# Fitting a minibinder to a GIY-YIG nuclease family protein

How can a small protein cover a greasy patch that is edged with charge? This site, on a GIY-YIG nuclease family protein from Burkholderiales, mixes leucines, alanines and a tryptophan with acidic side chains. Burying the nonpolar groups is generally favorable, while burying a carboxylate without a partner is costly.

Target sequence: MNDTRHLTKAYKASAPPMGVYAIRNRINQRYFLGASLNLDAAQNRHRFELGMRGHRSAALQRDWLAHGAEAFEFEVVDMVRPRSEPGIDYQAELDALLELWSAEFALRGGHAYRLGVEP

Starting binder, 64 residues with two helices: QPAYLTSEERRAFLERMRQRLIPYIPQLEDRLKAGGPEANKEIRARLRAARRILAAADALLKRQ

A model of the two together, with the target as the first chain:
Amino acid sequence: MNDTRHLTKAYKASAPPMGVYAIRNRINQRYFLGASLNLDAAQNRHRFELGMRGHRSAALQRDWLAHGAEAFEFEVVDMVRPRSEPGIDYQAELDALLELWSAEFALRGGHAYRLGVEP
Amino acid sequence: QPAYLTSEERRAFLERMRQRLIPYIPQLEDRLKAGGPEANKEIRARLRAARRILAAADALLKRQ
């Protein structure tokens, strides 16, 4: 066994990261907030949907097509660490955090991408 | 970045949000009594959102 085994074992022992994330347009500073039990899977899903022109935010889809994928950043806003206590409903915790961060970004004057068609 | 919070920072964030919402909700309730039908639709939507966010903050504080 060696240092590579140490890194592989540590990687295997860690849970996938979960939390609240933002997809930020660097051109206009607009953002899409979401939460996921698996942040890597959420990032991959959004990139797939945007590439297929099937994203649920019409405005985000338009800006993705107009500015290109390189204009967008995926950022972790609030990472939730797994805890050993039984019965933790992480989905409910993530839903609550998403509500709170959505309110906080709006109070900071942010301009969110909304689901659906915007007025 | 990473943007995760310590337990103390998350508690402070939750308390700050509660401090904003607790006085806001009665203000919306008072406006609901005074407003007309169209104003009441908008005020009810804001009140629903404020109550939901306050409940979320309270639930998260209980898990701290």

All structures and binding outcomes here are computed, and none has been measured. Each design alters the baseline, the best binder so far, and changes always refer to binder residues.

## Design 1

P2, in the binder's opening loop, has no lasting contact with the target. What does P2R do?

Prediction: The design is a better predicted binder and becomes the baseline. R2 grazes target M79, perhaps because arginine reaches farther than proline.

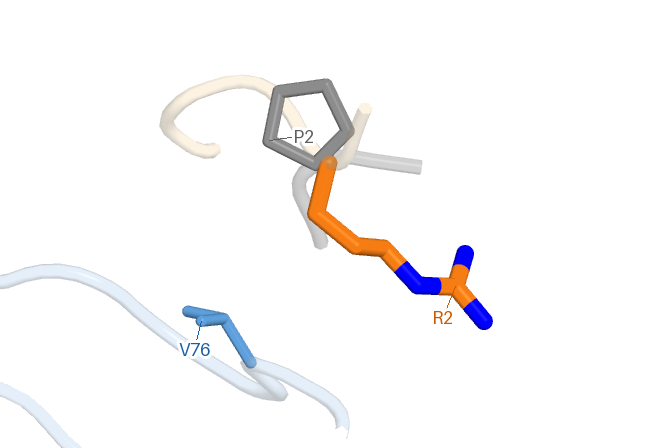
P2R near target V76, with the old side chain gray, the new one orange and target residues blue. Dashes in these pictures mark polar contacts in a single prediction; a bond that most other predictions lack is treated as absent in the text.

## Design 2

L5, in the same loop, rests against target D78. How does L5M compare?

Prediction: Predicted affinity is essentially unchanged, so the baseline stays. M5 lies against target W101 instead, apparently an even trade.

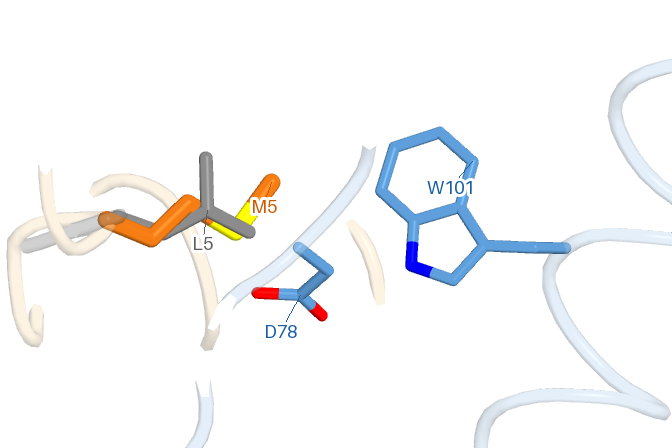
L5M with target D78 and W101.

## Design 3

What if L5, still against target D78, takes an aromatic ring through L5Y?

Prediction: This design scores below the baseline and is dropped. Y5 also meets target W101, but its rigid ring may fit less easily than leucine or methionine.

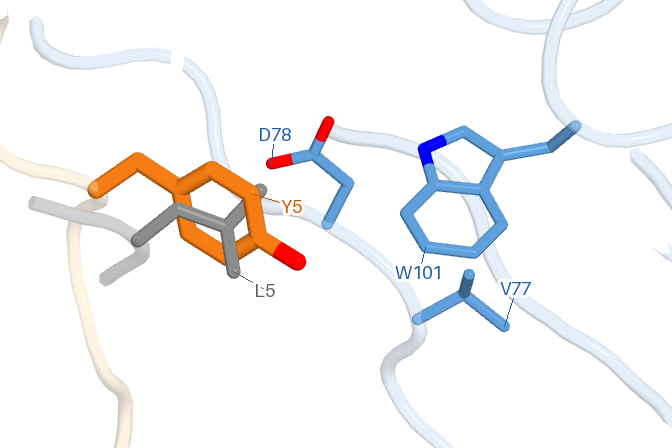
L5Y with target V77, D78 and W101.

## Design 4

I53, on the second helix, touches target L100. What follows from shortening it with I53V?

Prediction: Predicted affinity increases, and V53 is kept. It touches both L100 and A103 of the target, suggesting that the smaller side chain lets the helices settle together.

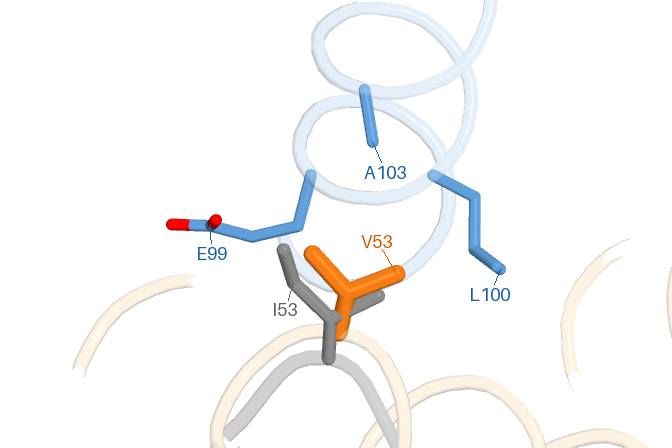
I53V with target E99, L100 and A103.

## Design 5

In the present baseline, L5 only brushes target D78 and R81. How does L5M fare here?

Prediction: This time it is predicted to boost binding, and it is carried forward. M5 brushes the same residues, so the contacts do not explain the gain. The effect may depend on the surrounding sequence.

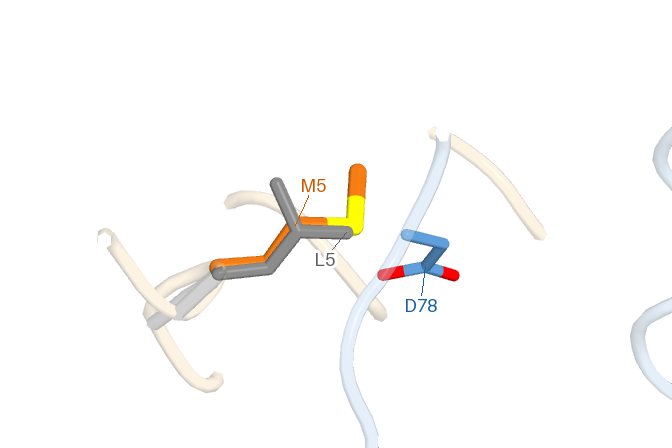
L5M with target D78.

## Design 6

A56, on the second helix, sits against target A96. What does the bulkier A56I do?

Prediction: The design scores far above the baseline and replaces it. I56 spans target A96, E99 and L100, probably filling space that alanine leaves empty. The gain comes although binder F13 and M17 lose contact with target L100, and binder R10 loses its hydrogen bond to the backbone of target M79.

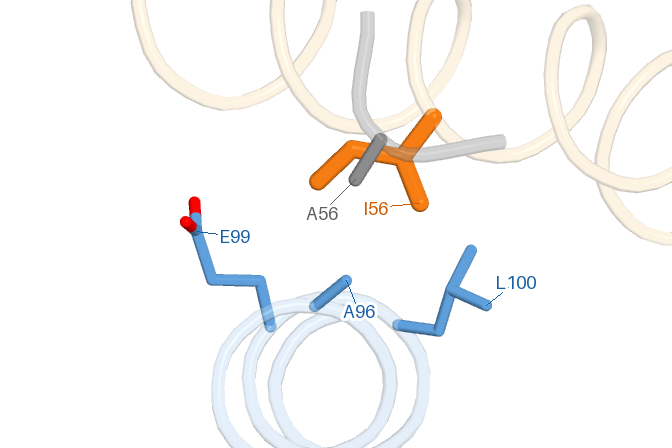
A56I with target A96, E99 and L100.

## Design 7

A34, on the first helix, does not engage the target. Does A34R matter?

Prediction: The design scores level with the baseline and is set aside. R34 finds no target partner for its charge.

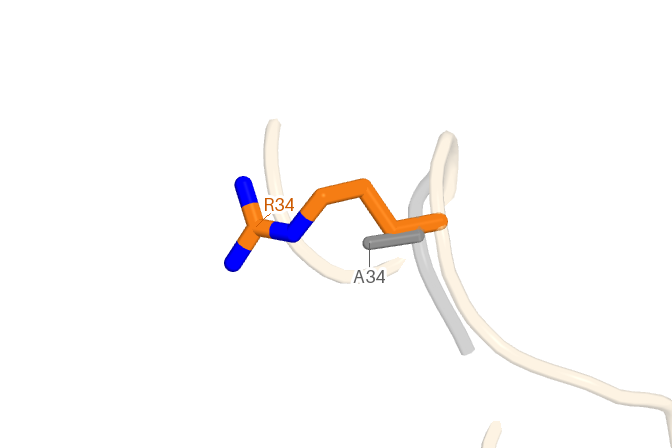
A34R, with no target residue close enough to draw.

## Design 8

R20, on the first helix, forms a salt bridge with target E104 and leans on target L107. R44, on the second, has no regular target contact. What do R20A and R44K do together?

Prediction: Modelled binding holds steady, and neither is kept. A20 only skims target L107, K44 stays clear, and binder F13 regains target L100. The salt bridge seems dispensable, though offsetting effects are possible.

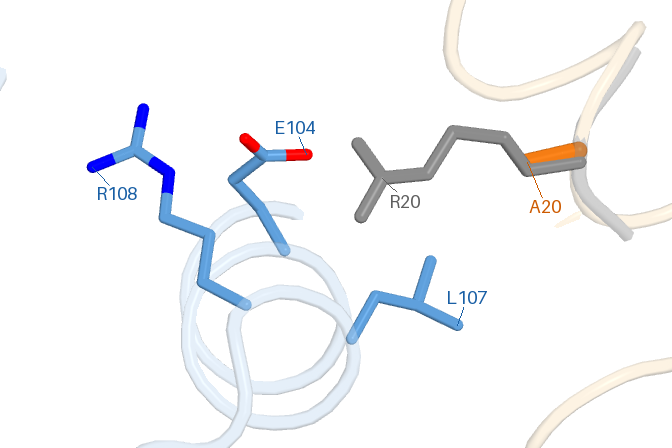
R20A with target E104, L107 and R108.

## Design 9

M17, on the first helix, lies against target A103 and E104. What is the effect of M17H?

Prediction: Predicted affinity decreases sharply, so M17 stays. H17 touches target L100, A103 and E104, and hydrogen-bonds to E104 and the L100 backbone. However, binder R2, R52 and V53 lose packing contacts, and binder R63 nears the like-charged target R83. A stiff, polar ring may shift the binder at a cost that hydrogen bonds cannot repay.

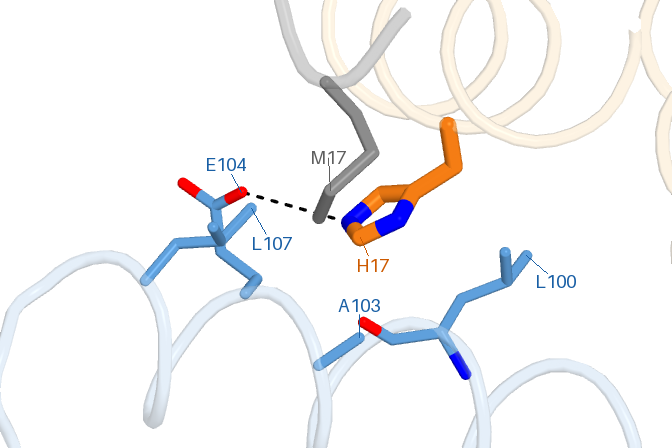
M17H with target L100, A103, E104 and L107.

## Design 10

How does M17Y, at that same spot against target A103 and E104, compare?

Prediction: The design is much less likely to bind, by the model, and is discarded. No reliable bound arrangement emerges, so its contacts are unknown. Taken with histidine, this suggests that the spot suits a flexible chain better than a ring.

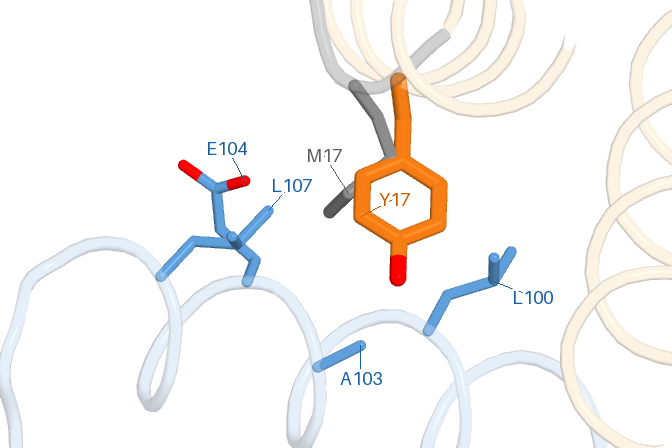
M17Y with target L100, A103, E104 and L107.

## Design 11

R16, on the first helix, has no persistent target contact in this baseline. What does R16H bring?

Prediction: Expected binding hardly moves, and the baseline stands. H16 grazes target E104 and binder F13 regains target L100, apparently too little to matter.

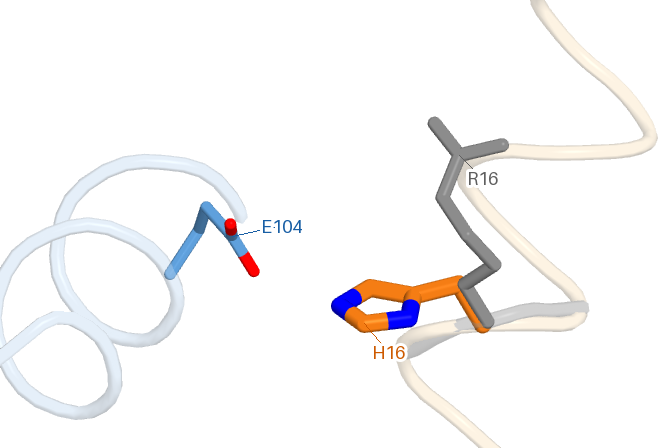
R16H with target E104.

## Design 12

R10, on the first helix, forms a salt bridge with target D78. What happens with R10K, which keeps the charge?

Prediction: The design is a poorer predicted binder, so R10 remains. K10 preserves the bridge, but target L100 trades contact with binder I56 for F13 and M17, and binder R63 approaches target R83. Arginine's longer reach and broader charged group may hold the binder in a better position.

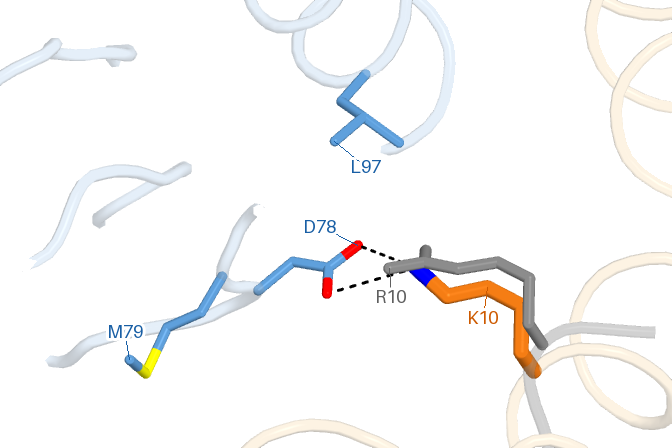
R10K with target D78, M79 and L97.

## Design 13

On the first helix, R16 lacks a stable partner and L21 just reaches target L107. What comes of combining R16H and L21M?

Prediction: The pair is predicted to boost binding, and both enter the baseline. H16 hydrogen-bonds to target E104, M21 settles against target L107, and binder F13 replaces L14 against target L100. Since R16H alone is neutral, the gain probably needs methionine's reach, but whether L21M suffices is untested.

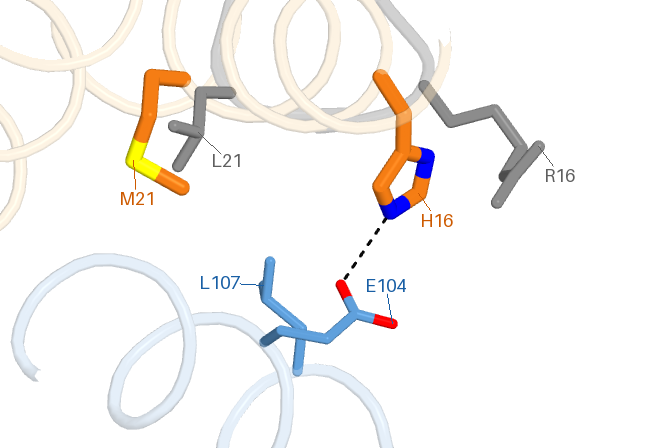
R16H and L21M with target E104 and L107.

## Design 14

A50, on the second helix, makes no sustained target contact. What does adding a hydroxyl with A50S do?

Prediction: Computed affinity is similar, and A50 is retained. The hydroxyl has no target partner.

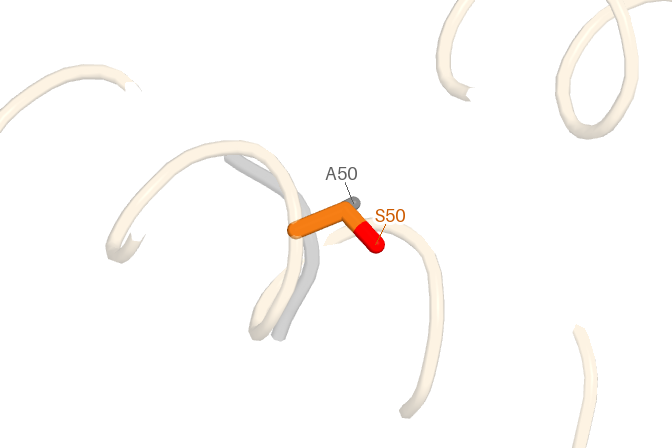
A50S, with no target residue near enough to show.

## Design 15

K62, near the end of the second helix, does not engage the target. What does K62A do?

Prediction: The design ties with the baseline and is not adopted. A62 makes no contact either, so this charge appears unimportant to the interface.

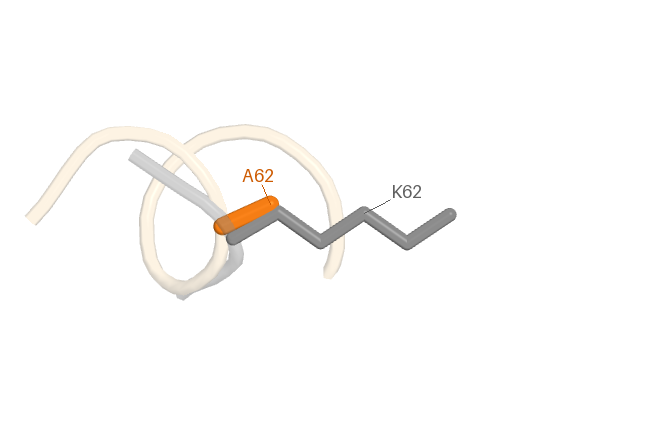
K62A, with no target residue in drawing range.

## Design 16

F13, on the first helix, covers target L100, W101 and E104, while I56 covers target A96, E99 and L100. How do F13D and I56L fare together?

Prediction: They are predicted to diminish binding greatly, and both are dropped. L56 keeps the same partners, but D13 has none. Among other shifts, binder M5 leaves target W101 and binder H16 loses its bond to target E104. Replacing a nonpolar ring with a negative charge near E104 is the likelier cause, though neither change is tested alone.

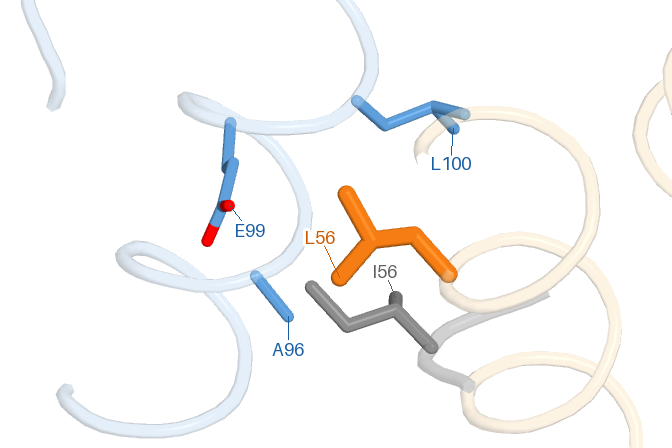
I56L with target A96, E99 and L100.

## Design 17

R52, on the second helix, lies along target E99 and forms a salt bridge with it. What does R52H do?

Prediction: Predicted affinity decreases, so R52 stays. H52 offers target E99 only a hydrogen bond. Shorter and mostly uncharged, histidine probably cannot replace arginine's packing and charge pairing.

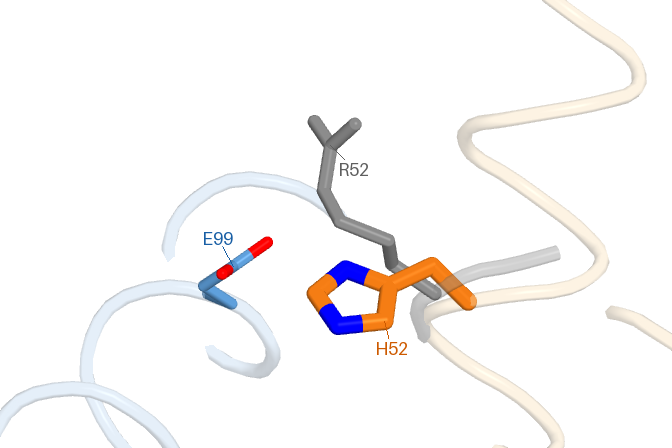
R52H with target E99.

## Design 18

I43, on the second helix, has no consistent target contact. How does I43V compare?

Prediction: The model rates the two alike, and I43 is retained. V43 likewise stays off the interface.

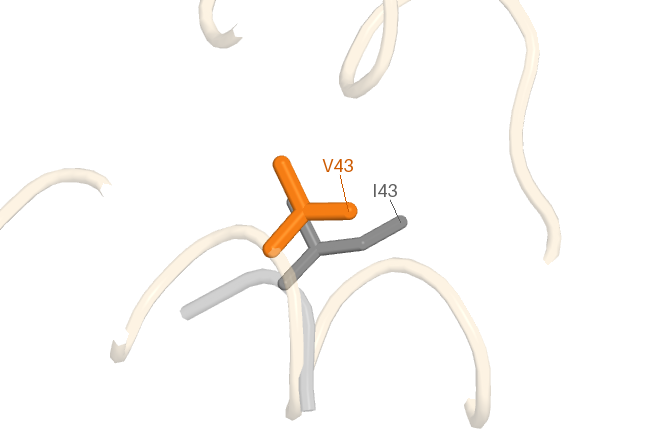
I43V, with no target residue close enough to draw.

## What this target wants from a binder

The best binder is design 13, carrying P2R, L5M, R16H, L21M, I53V and A56I. It is a far better predicted binder than the start, with a confidently modelled interface.

Final sequence: QRAYMTSEERRAFLEHMRQRMIPYIPQLEDRLKAGGPEANKEIRARLRAARRVLAIADALLKRQ

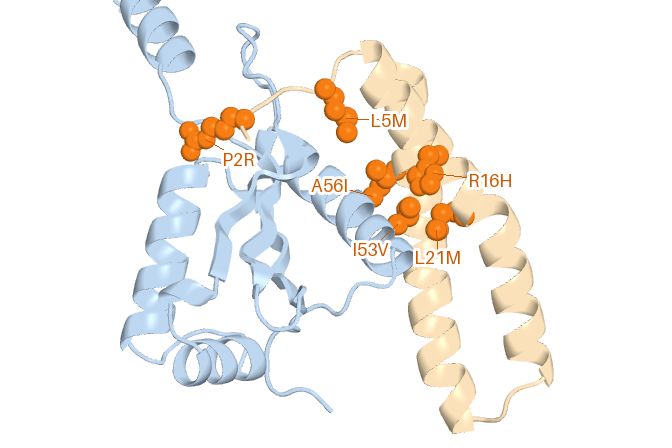
The final complex, with the target pale blue, the binder pale orange and side chains that differ from the start as orange spheres.

The predictions favor well-fitted nonpolar side chains over the target helix running from A96 to L107. Binder I56 and the smaller V53 share target L100 with the aromatic F13. Flexible methionines at binder positions 5, 17 and 21 meet target W101, A103 and L107, respectively.

Around this patch, they favor arginine at binder positions 10 and 52, paired with target D78 and E99, and at position 2, which in the final model pairs with target D40 and lies against V76 and M79. Binder H16 hydrogen-bonds to target E104. Binder Y4 rests on target M79, V80 and R81, though its importance is untested.

The predictions argue against histidine or tyrosine at binder position 17, tyrosine at 5, lysine at 10, histidine at 52 and probably an acid at 13. The changes tried at binder positions 34, 43, 50 and 62, off the interface, offer no predicted benefit.